The target is a protein from an unclassified Chloroflexota bacterium that contains a regulator of ribonuclease activity B domain. Its site is a stretch of strands bearing aromatic side chains, flanked by a loop and charged helical residues.

Target sequence: MRSARTRTTSHFLYVPDRVAAERAGKALARAGFRSEAGPASDGDDWLVIATHDEVAERDREVATQEAMREIAIAVGGTYNGYAVRDTGVD

The binder is an antibody Fv, starting as: VH: EVQLVESGGGLVQPGGSLRLSCATSGYSIEDYQTHWMRQAPGKGLEWVAGISLKEKMRSHNQRFMDRFTISVDKSTSTAYMQMNSLRAEDTAVYYCARMPDEDNPEQYGTLDVWGQGTLVTVSS VL: DIQMTQSPSSLSASVGDRVTITCRASQDDSDDLNWYQQKPGKAPKLLIYYTDKLASGVPSRFSGSGSGTDYTLTISSLQPEDFATYYCQQEIQGYVTFGQGTKVEIK

Predicted complex (target, then binder):
């Protein structure tokens, strides 16, 4: 049995406070992401890490990055990075 | 001896491109992550991107959008960073460093050996 | 550009002084905060990893502590070779951040 290539992608959003982190988490959940959040490196700010498993497709990376940026902006934060790990079997 | 040596820096015009190399020796490049950092004159360290062949992992600082991409050629034990659409604010010393992988979990996340750096100057 | 907050940004000290530098990091599942020393014109060198573990060859006058978001580097008796810039660093799921650095200068 052959499965499609899959990967786990984590996205890193910094948001200005806990309320913004909660709002980002709800938006991420509606978009199909798991998320976790905690206090971050600058006083009141929080790090939100959004994670999902996906089938690796070229055009989806760009669309996902734009969606992450839009979610971050909507809560007054920034989209700061991502990490991709291929998890599928050949 | 474990060693990383960066090369490929130089003077380039805004909008130009450069490819940096990180030649490694004394270890198997596929057993470690390779990360690129930069340091603008008089400024602090800034992480750019990372890659691991064994973990099939890539990571990126979105401050640079899609302008900088990294790759590894294990047959030559060399990592690369392709830098496109360069701007004056990209002027910096660029370092590569290795990070222990999942086989050394007690040191995972550390940048234990660094290269000496290569200077990139972007000016007209 | 995300930087962890280090305090102070710079300090002047004499040989023999006790020096303390703090770093605020993002909270995660582990205490995985690392410290680096950088001298002018040189690459950074790993000093302390996982909060309190000394890298190979690092003198015992260096120590680290902390948990959660708050971390500290201590030099118990400053030596002439310790005048440098110190950076904290954290890795979370492949994402790497540095502090803005603390410059330690001779008084």
């Amino acid at each position: 049995m052959r499965s499609a290539r899959t990967r786990t992608t984590s996205h890193f959003l910094y948001v200005p406070d806990r309320v913004a982190a909660e709002r980002a988490g709800k938006a991420l959940a509606r978009a199909g992401f798991r998320s976790e959040a905690g206090p971050a490196s600058d006083g009141d700010d929080w790090l939100v890490i959004a994670t999902h498993d996906e089938v690796a497709e070229r055009d989806r990376e760009v669309a996902t990055q734009e969606a992450m940026r839009e979610i971050a902006i909507a809560v007054g934060g920034t989209y700061n990075g991502y990490a991709v790990r291929d998890t599928g079997v050949d | 001896e474990v060693q990383l040596v960066e090369s490929g820096g130089g003077l380039v015009q805004p909008g130009g491109s450069l490819r940096l190399s990180c030649a490694t020796s004394g270890y198997s490049i596929e057993d470690y992550q390779t990360h690129w950092m930069r340091q603008a004159p008089g400024k602090g360290l800034e992480w750019v991107a990372g890659i691991s062949l064994k973990e099939k992992m890539r990571s990126h600082n979105q401050r640079f959008m899609d302008r900088f991409t990294i790759s590894v050629d294990k047959s030559t034990s060399t990592a690369y960073m392709q830098m496109n659409s360069l701007r004056a604010e990209d002027t910096a010393v660029y370092y590569c460093a290795r990070m222990p992988d999942e086989d050394n979990p007690e040191q995972y996340g550390t940048l234990d050996v660094w290269g000496q750096g290569t200077l990139v100057t972007v000016s007209s | 550009d995300i930087q962890m907050t280090q305090s102070p940004s710079s300090l002047s000290a004499s040989v023999g002084d006790r020096v303390t530098i703090t770093c605020r990091a993002s909270q995660d599942d582990s205490d995985d905060l690392n410290w680096y020393q950088q001298k002018p014109g040189k690459a950074p060198k790993l000093l302390i990893y996982y909060t309190d573990k000394l890298a190979s060859g690092v003198p015992s006058r260096f120590s680290g502590s902390g948990s959660g978001t708050d971390y500290t580097l201590t030099i118990s008796s400053l030596q002439p070779e310790d005048f440098a810039t110190y950076y904290c660093q954290q890795e979370i799921q492949g994402y790497v951040t540095f502090g803005q650095g603390t410059k330690v200068e001779i008084k």

Binder residues carry H: for the heavy chain or L: for the light, and target residues have no prefix. Numbering is sequential along each chain. All structures and changes in binding here are computed rather than measured. The starting design is the first running best.

Problem: If a variant carries R to T at position H:58 and Y to I at position L:95, does it lose grip on the target?

Solution: Yes, its predicted grip loosens greatly. In CDR-L3, L:Y95 lies against F12, Y14, N80 and G81; isoleucine gives up Y14 and N80 and picks up Y82. In CDR-H2, H:T58 keeps a backbone hydrogen bond to V84 but loses the salt bridge to E61. The binder shifts, and neither mutation can be blamed alone.

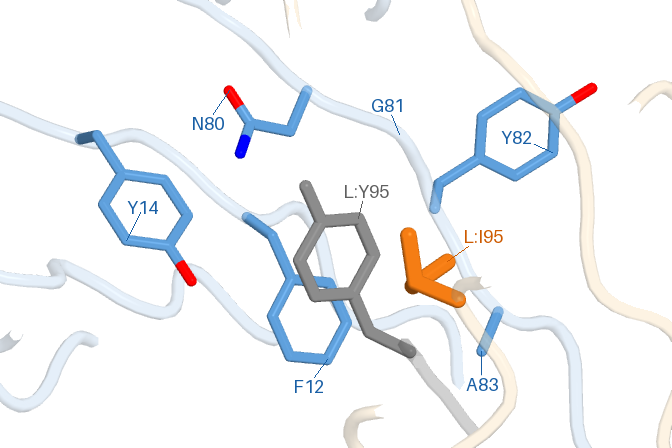
Y to I at position L:95 near F12, Y14 and N80, with the old side chain gray, the new one orange and target residues blue. Throughout, dashed lines are the polar contacts of just the one model drawn; the text goes by what most predictions agree on, which may be fewer bonds.

Problem: Would K to I at position H:56 with I to E at position L:92 compromise the binder's hold?

Solution: Yes, severely, the prediction says. H:K56 rests against D86 and bonds to its backbone, while L:I92 touches F12. The variant cannot be placed reliably, so its contacts are unknown, though a carboxylate may be a poor neighbor for the F12 ring.

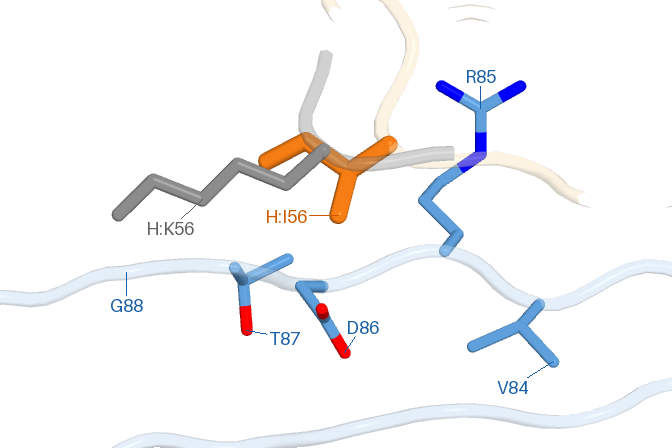
K to I at position H:56, near R85, D86 and T87.

Problem: In which direction do S to K at position H:59 and Y to L at position L:95 push binding?

Solution: Steeply downward, as modelled, with no dependable binding arrangement. Lysine may crowd the spot where the small H:S59 meets A83, and leucine may poorly replace a ring lying against F12 and Y14.

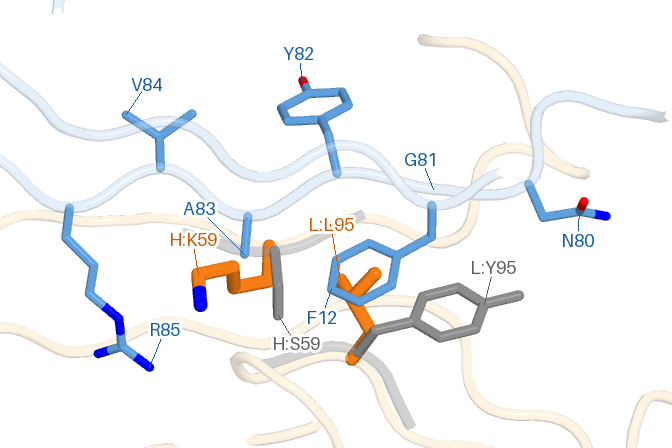
Y to L at position L:95 and S to K at position H:59, overlaid on the earlier pose near F12, N80 and A83.

Problem: Could S to N at position H:59, Q to D at position L:93 and G to D at position L:94 boost affinity?

Solution: No, expected affinity falls sharply, and the binder's placement becomes uncertain. L:Q93 hydrogen-bonds to S10 and E36, while H:S59 and L:G94 sit by A83. Aspartate near the acidic E36 could be repelled, and the other substitutions may lack room.

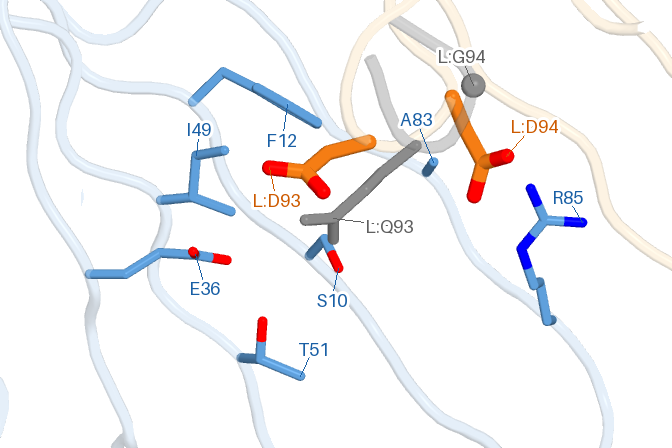
Q to D at position L:93 and G to D at position L:94, overlaid on the earlier pose near S10, E36 and A83.

Problem: Given E to G at position H:55 and R to Y at position H:58, would the binder hold on more firmly?

Solution: No, far less firmly in the prediction. The mutations remove the charges that pair H:E55 with R85 and H:R58 with E61, but no trustworthy structure emerges to show whether either loss matters.

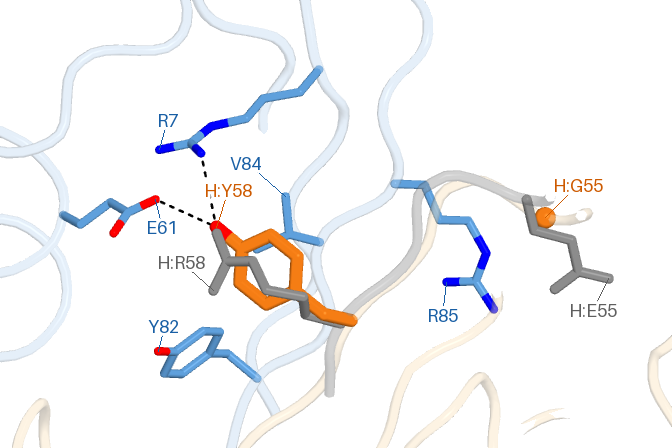
R to Y at position H:58 and E to G at position H:55, near R7, E61 and R85.

Problem: Do Q to R at position H:33, M to F at position H:57 and K to N at position L:53 strengthen binding?

Solution: Yes, predicted binding strengthens, and all three carry forward in the new running best. H:F57 keeps methionine's contact with R85 and adds A83, perhaps because a flat ring covers more of the strand. H:R33 brings a like charge near R85, hardly an obvious benefit, and L:53 still has no lasting contact. Elsewhere, L:I2 reaches D42 and L:T5 bonds to G43, while H:Q62 loses R69, G81 and Y82. No single mutation earns the credit.

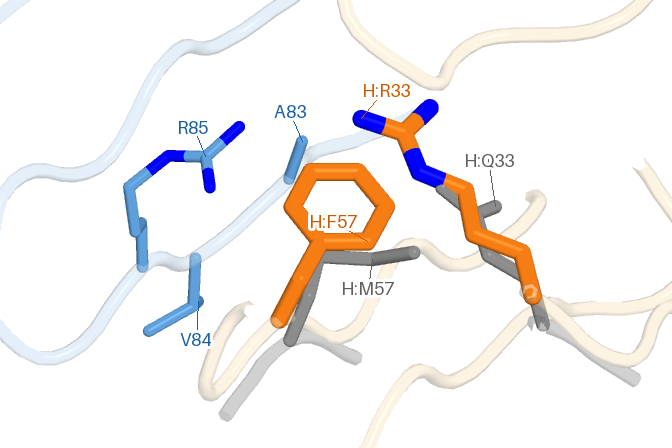
M to F at position H:57 and Q to R at position H:33, near A83, V84 and R85.

Problem: With D to E at position L:28 and Y to I at position L:95, would the binder lose grip?

Solution: Yes, its computed grip loosens drastically, leaving no clear docking position. L:D28 makes no lasting contact, so suspicion falls on removing the L:Y95 ring from F12 and Y14.

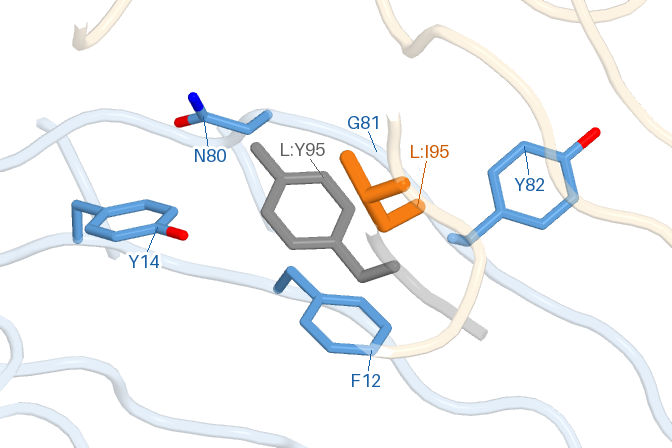
Y to I at position L:95, near F12, Y14 and G81.

Problem: Would Q to W at position L:27 and Q to Y at position L:93 compromise the hold?

Solution: Yes, the modelled hold is much weaker. L:Y93 preserves glutamine's contacts with E36 and I49. In CDR-L1, L:W27 spreads over E36, A37, G38, L47 and I49 but loses the backbone bond to P39, and L:I2, L:M4 and L:T5 lose contacts with S41 or D42. The added packing may come at the cost of seating against that loop.

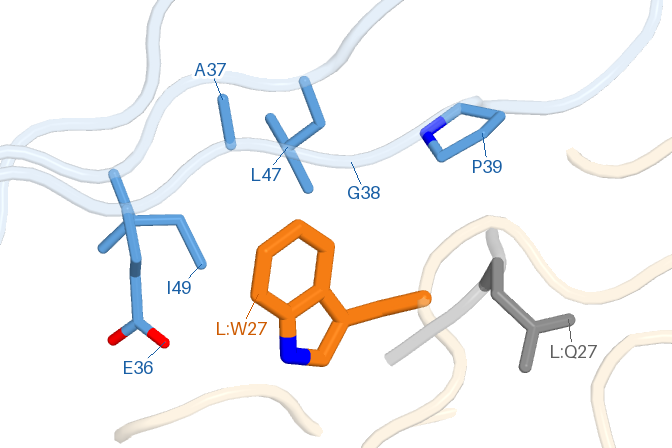
Q to W at position L:27, near E36, P39, L47 and I49.

Problem: Which way do S to I at position H:28 and K to G at position H:56 move binding?

Solution: Upward, by prediction, and this variant becomes the running best. H:28 has no stable contact before or after. H:G56 only grazes the target, and neighboring H:E55 takes over the backbone bond to D86, possibly because glycine lets the loop turn differently. H:Q62 regains G81 and Y82, although H:F57 leaves A83 and some light-chain packing is lost. The mutations' separate effects are unknown.

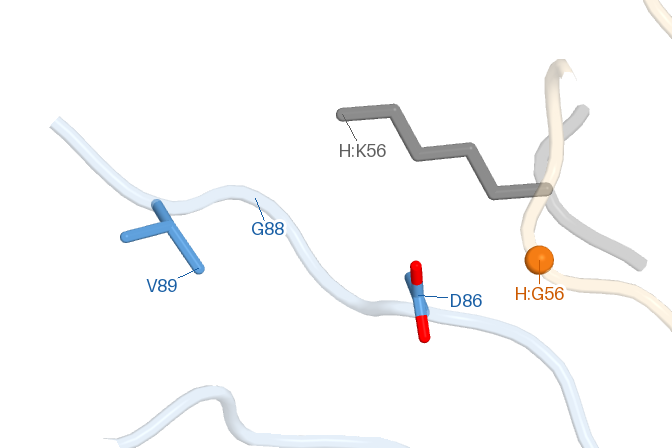
K to G at position H:56, near D86, G88 and V89.

Problem: Could K to G at position H:54 and Q to K at position L:93 raise affinity?

Solution: No, predicted affinity stays about level, so neither is kept. H:54 makes no regular contact either way. L:K93 trades hydrogen bonds to S10 and E36 for a salt bridge with E36, plausibly an even exchange.

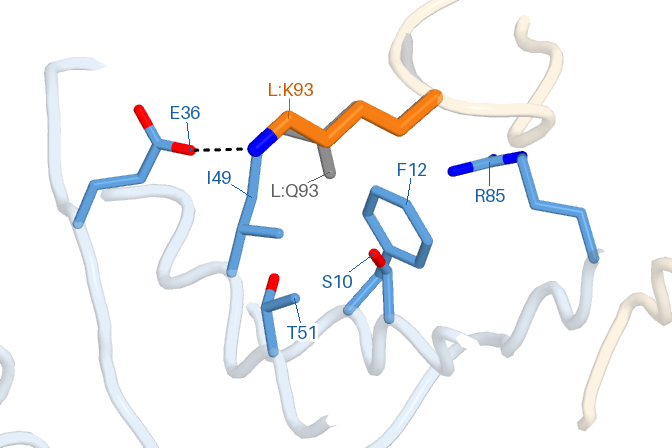
Q to K at position L:93, near S10, F12 and E36.

Problem: With E to M at position H:55, E to L at position H:102 and I to L at position L:92, would the binder hold more firmly?

Solution: No, it is expected to hold far less firmly, and its position is unresolved. In the running best, H:E55 bonds to the D86 backbone, L:I92 brushes F12, and H:E102 in CDR-H3 forms a salt bridge with R85. Leucine cannot pair with that charge, which may contribute.

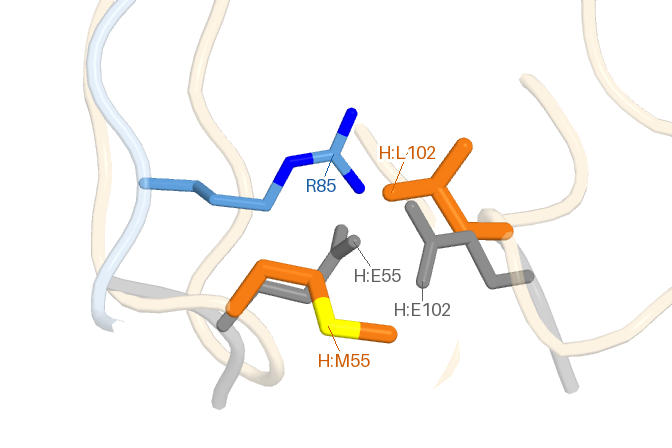
E to L at position H:102 and E to M at position H:55, overlaid on the earlier pose near R85.

Problem: Do R to L at position H:33 and Q to F at position L:27 strengthen binding?

Solution: No, computed binding gets much weaker, even though H:L33 removes the like charge beside R85. L:F27 meets L47 but gives up the P39 backbone bond, and contacts with S41 and D42 slip. As with tryptophan, a bulky ring here may unseat the light chain.

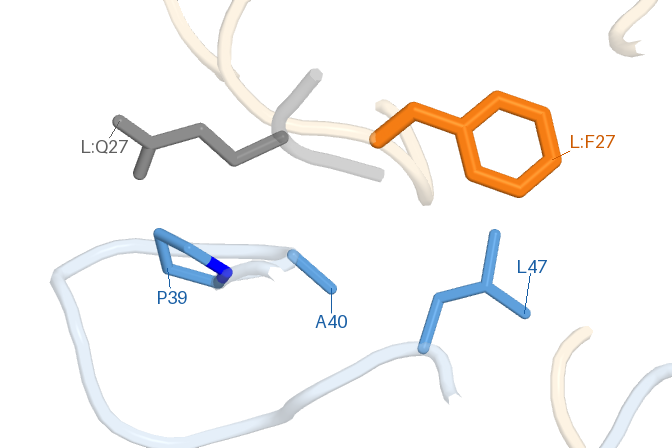
Q to F at position L:27 near P39, A40 and L47, with the old binder overlaid on the new pose.

Problem: If R to E at position H:33, G to T at position H:56 and I to F at position L:92 are made, does the grip loosen?

Solution: Yes, a large loss is predicted, with no credible bound structure. Glutamate might attract R85, but any benefit is outweighed. Branched threonine could restrict the turn near D86, or phenylalanine could crowd F12, L47 and I49.

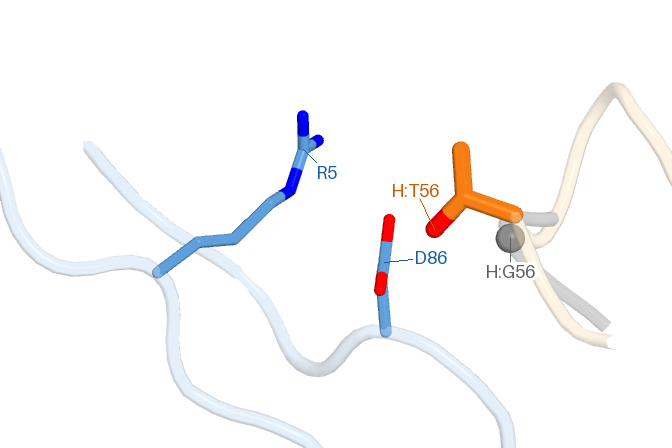
G to T at position H:56, overlaid on the earlier pose near R5 and D86.

Problem: Would R to E at position H:58 and Q to K at position L:93 compromise the hold?

Solution: Unlikely; the predicted hold is about the same, and the running best stands. L:K93 again pairs with E36. H:E58 keeps the V84 backbone bond, shedding both the E61 salt bridge and the repulsion from the target's R7 and R58. Those effects may cancel, and the bridge appears dispensable.

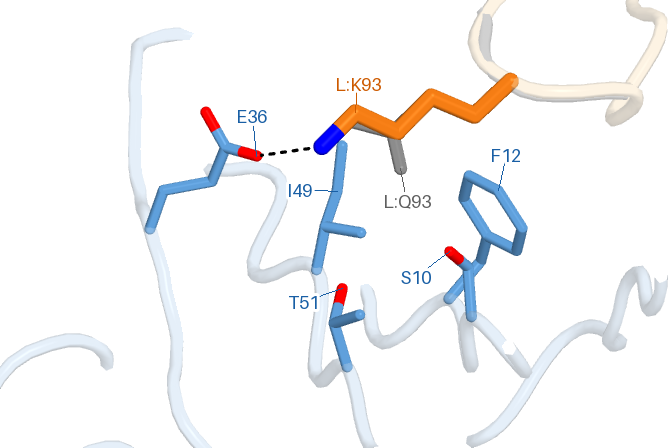
Q to K at position L:93, near S10, E36 and I49.

Problem: In which direction do E to D at position H:102, I to V at position L:92 and Y to R at position L:95 push binding?

Solution: Far downward in the prediction, which settles on no placement. Arginine puts a charge where tyrosine meets F12 and Y14, and the shorter aspartate may struggle to reach R85. Valine trims a residue that only skims the target.

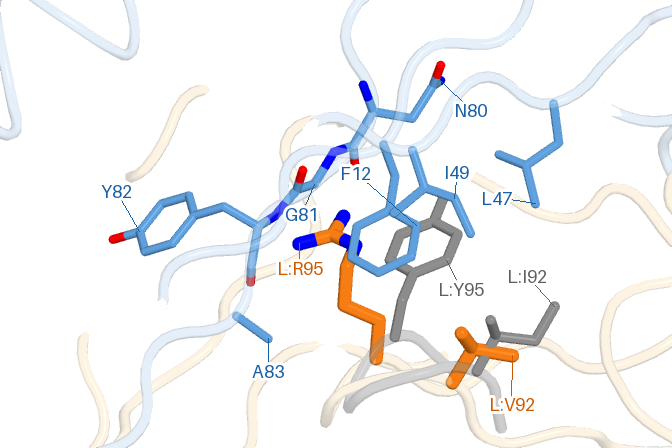
Y to R at position L:95 and I to V at position L:92, overlaid on the earlier pose near F12, I49 and N80.

Problem: Could R to D at position H:33, E to Y at position H:55 and R to I at position H:58 boost affinity?

Solution: No, modelled affinity drops heavily, and the new contacts cannot be read. H:R33 sits near R85, while H:E55 and H:R58 bond to the backbone of D86 and V84. These old contacts do not single out a cause.

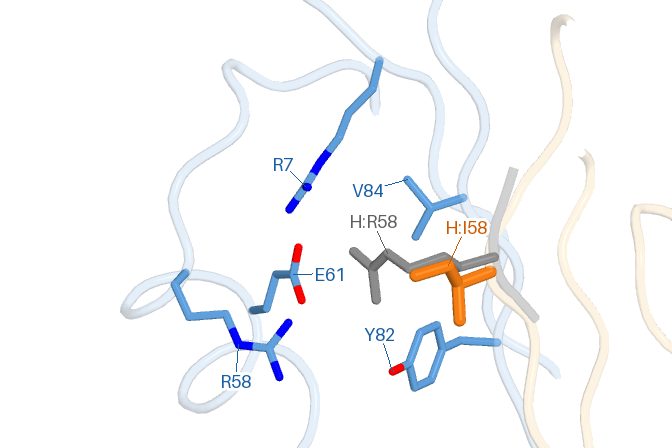
R to I at position H:58, overlaid on the earlier pose near the target's R7, R58, E61 and V84.

The overall best carries H:I28, H:R33, H:G56, H:F57 and L:N53, and is predicted to bind better than the start.

Its sequence: VH: EVQLVESGGGLVQPGGSLRLSCATSGYIIEDYRTHWMRQAPGKGLEWVAGISLKEGFRSHNQRFMDRFTISVDKSTSTAYMQMNSLRAEDTAVYYCARMPDEDNPEQYGTLDVWGQGTLVTVSS VL: DIQMTQSPSSLSASVGDRVTITCRASQDDSDDLNWYQQKPGKAPKLLIYYTDNLASGVPSRFSGSGSGTDYTLTISSLQPEDFATYYCQQEIQGYVTFGQGTKVEIK

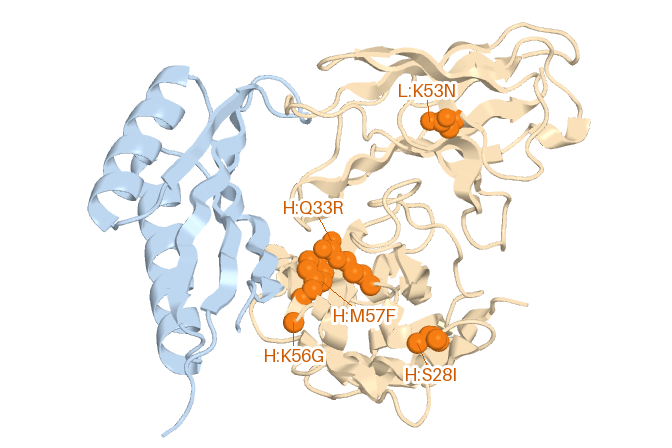
The whole final complex, with the target pale blue, the binder pale orange and side chains that differ from the start as orange spheres.

The predictions favor a binder that pairs with this target's backbone in two regions. H:E55, H:R58, H:H60 and H:Q62 bond to D86, V84, Y82 and N80, while L:T5, L:R24, L:S26 and L:Q27 engage the stretch from P39 to G43. Framework residues therefore share the interface with the CDRs.

Among side chains, they favor tyrosine at L:95 against F12 and Y14, glutamate at H:102 facing R85, and glutamine or lysine at L:93 facing E36. They also favor a small serine at H:59, a flexible glycine at H:56 and, tentatively, phenylalanine at H:57, while H:58 appears to accept either charge.

They disfavor variants with aromatic rings at L:27, acids at L:93 and L:94, or branched side chains at H:56, as well as those replacing L:Y95, L:I92, H:E55, H:E102 or H:R33. Because every variant combines mutations, each of these preferences remains an inference.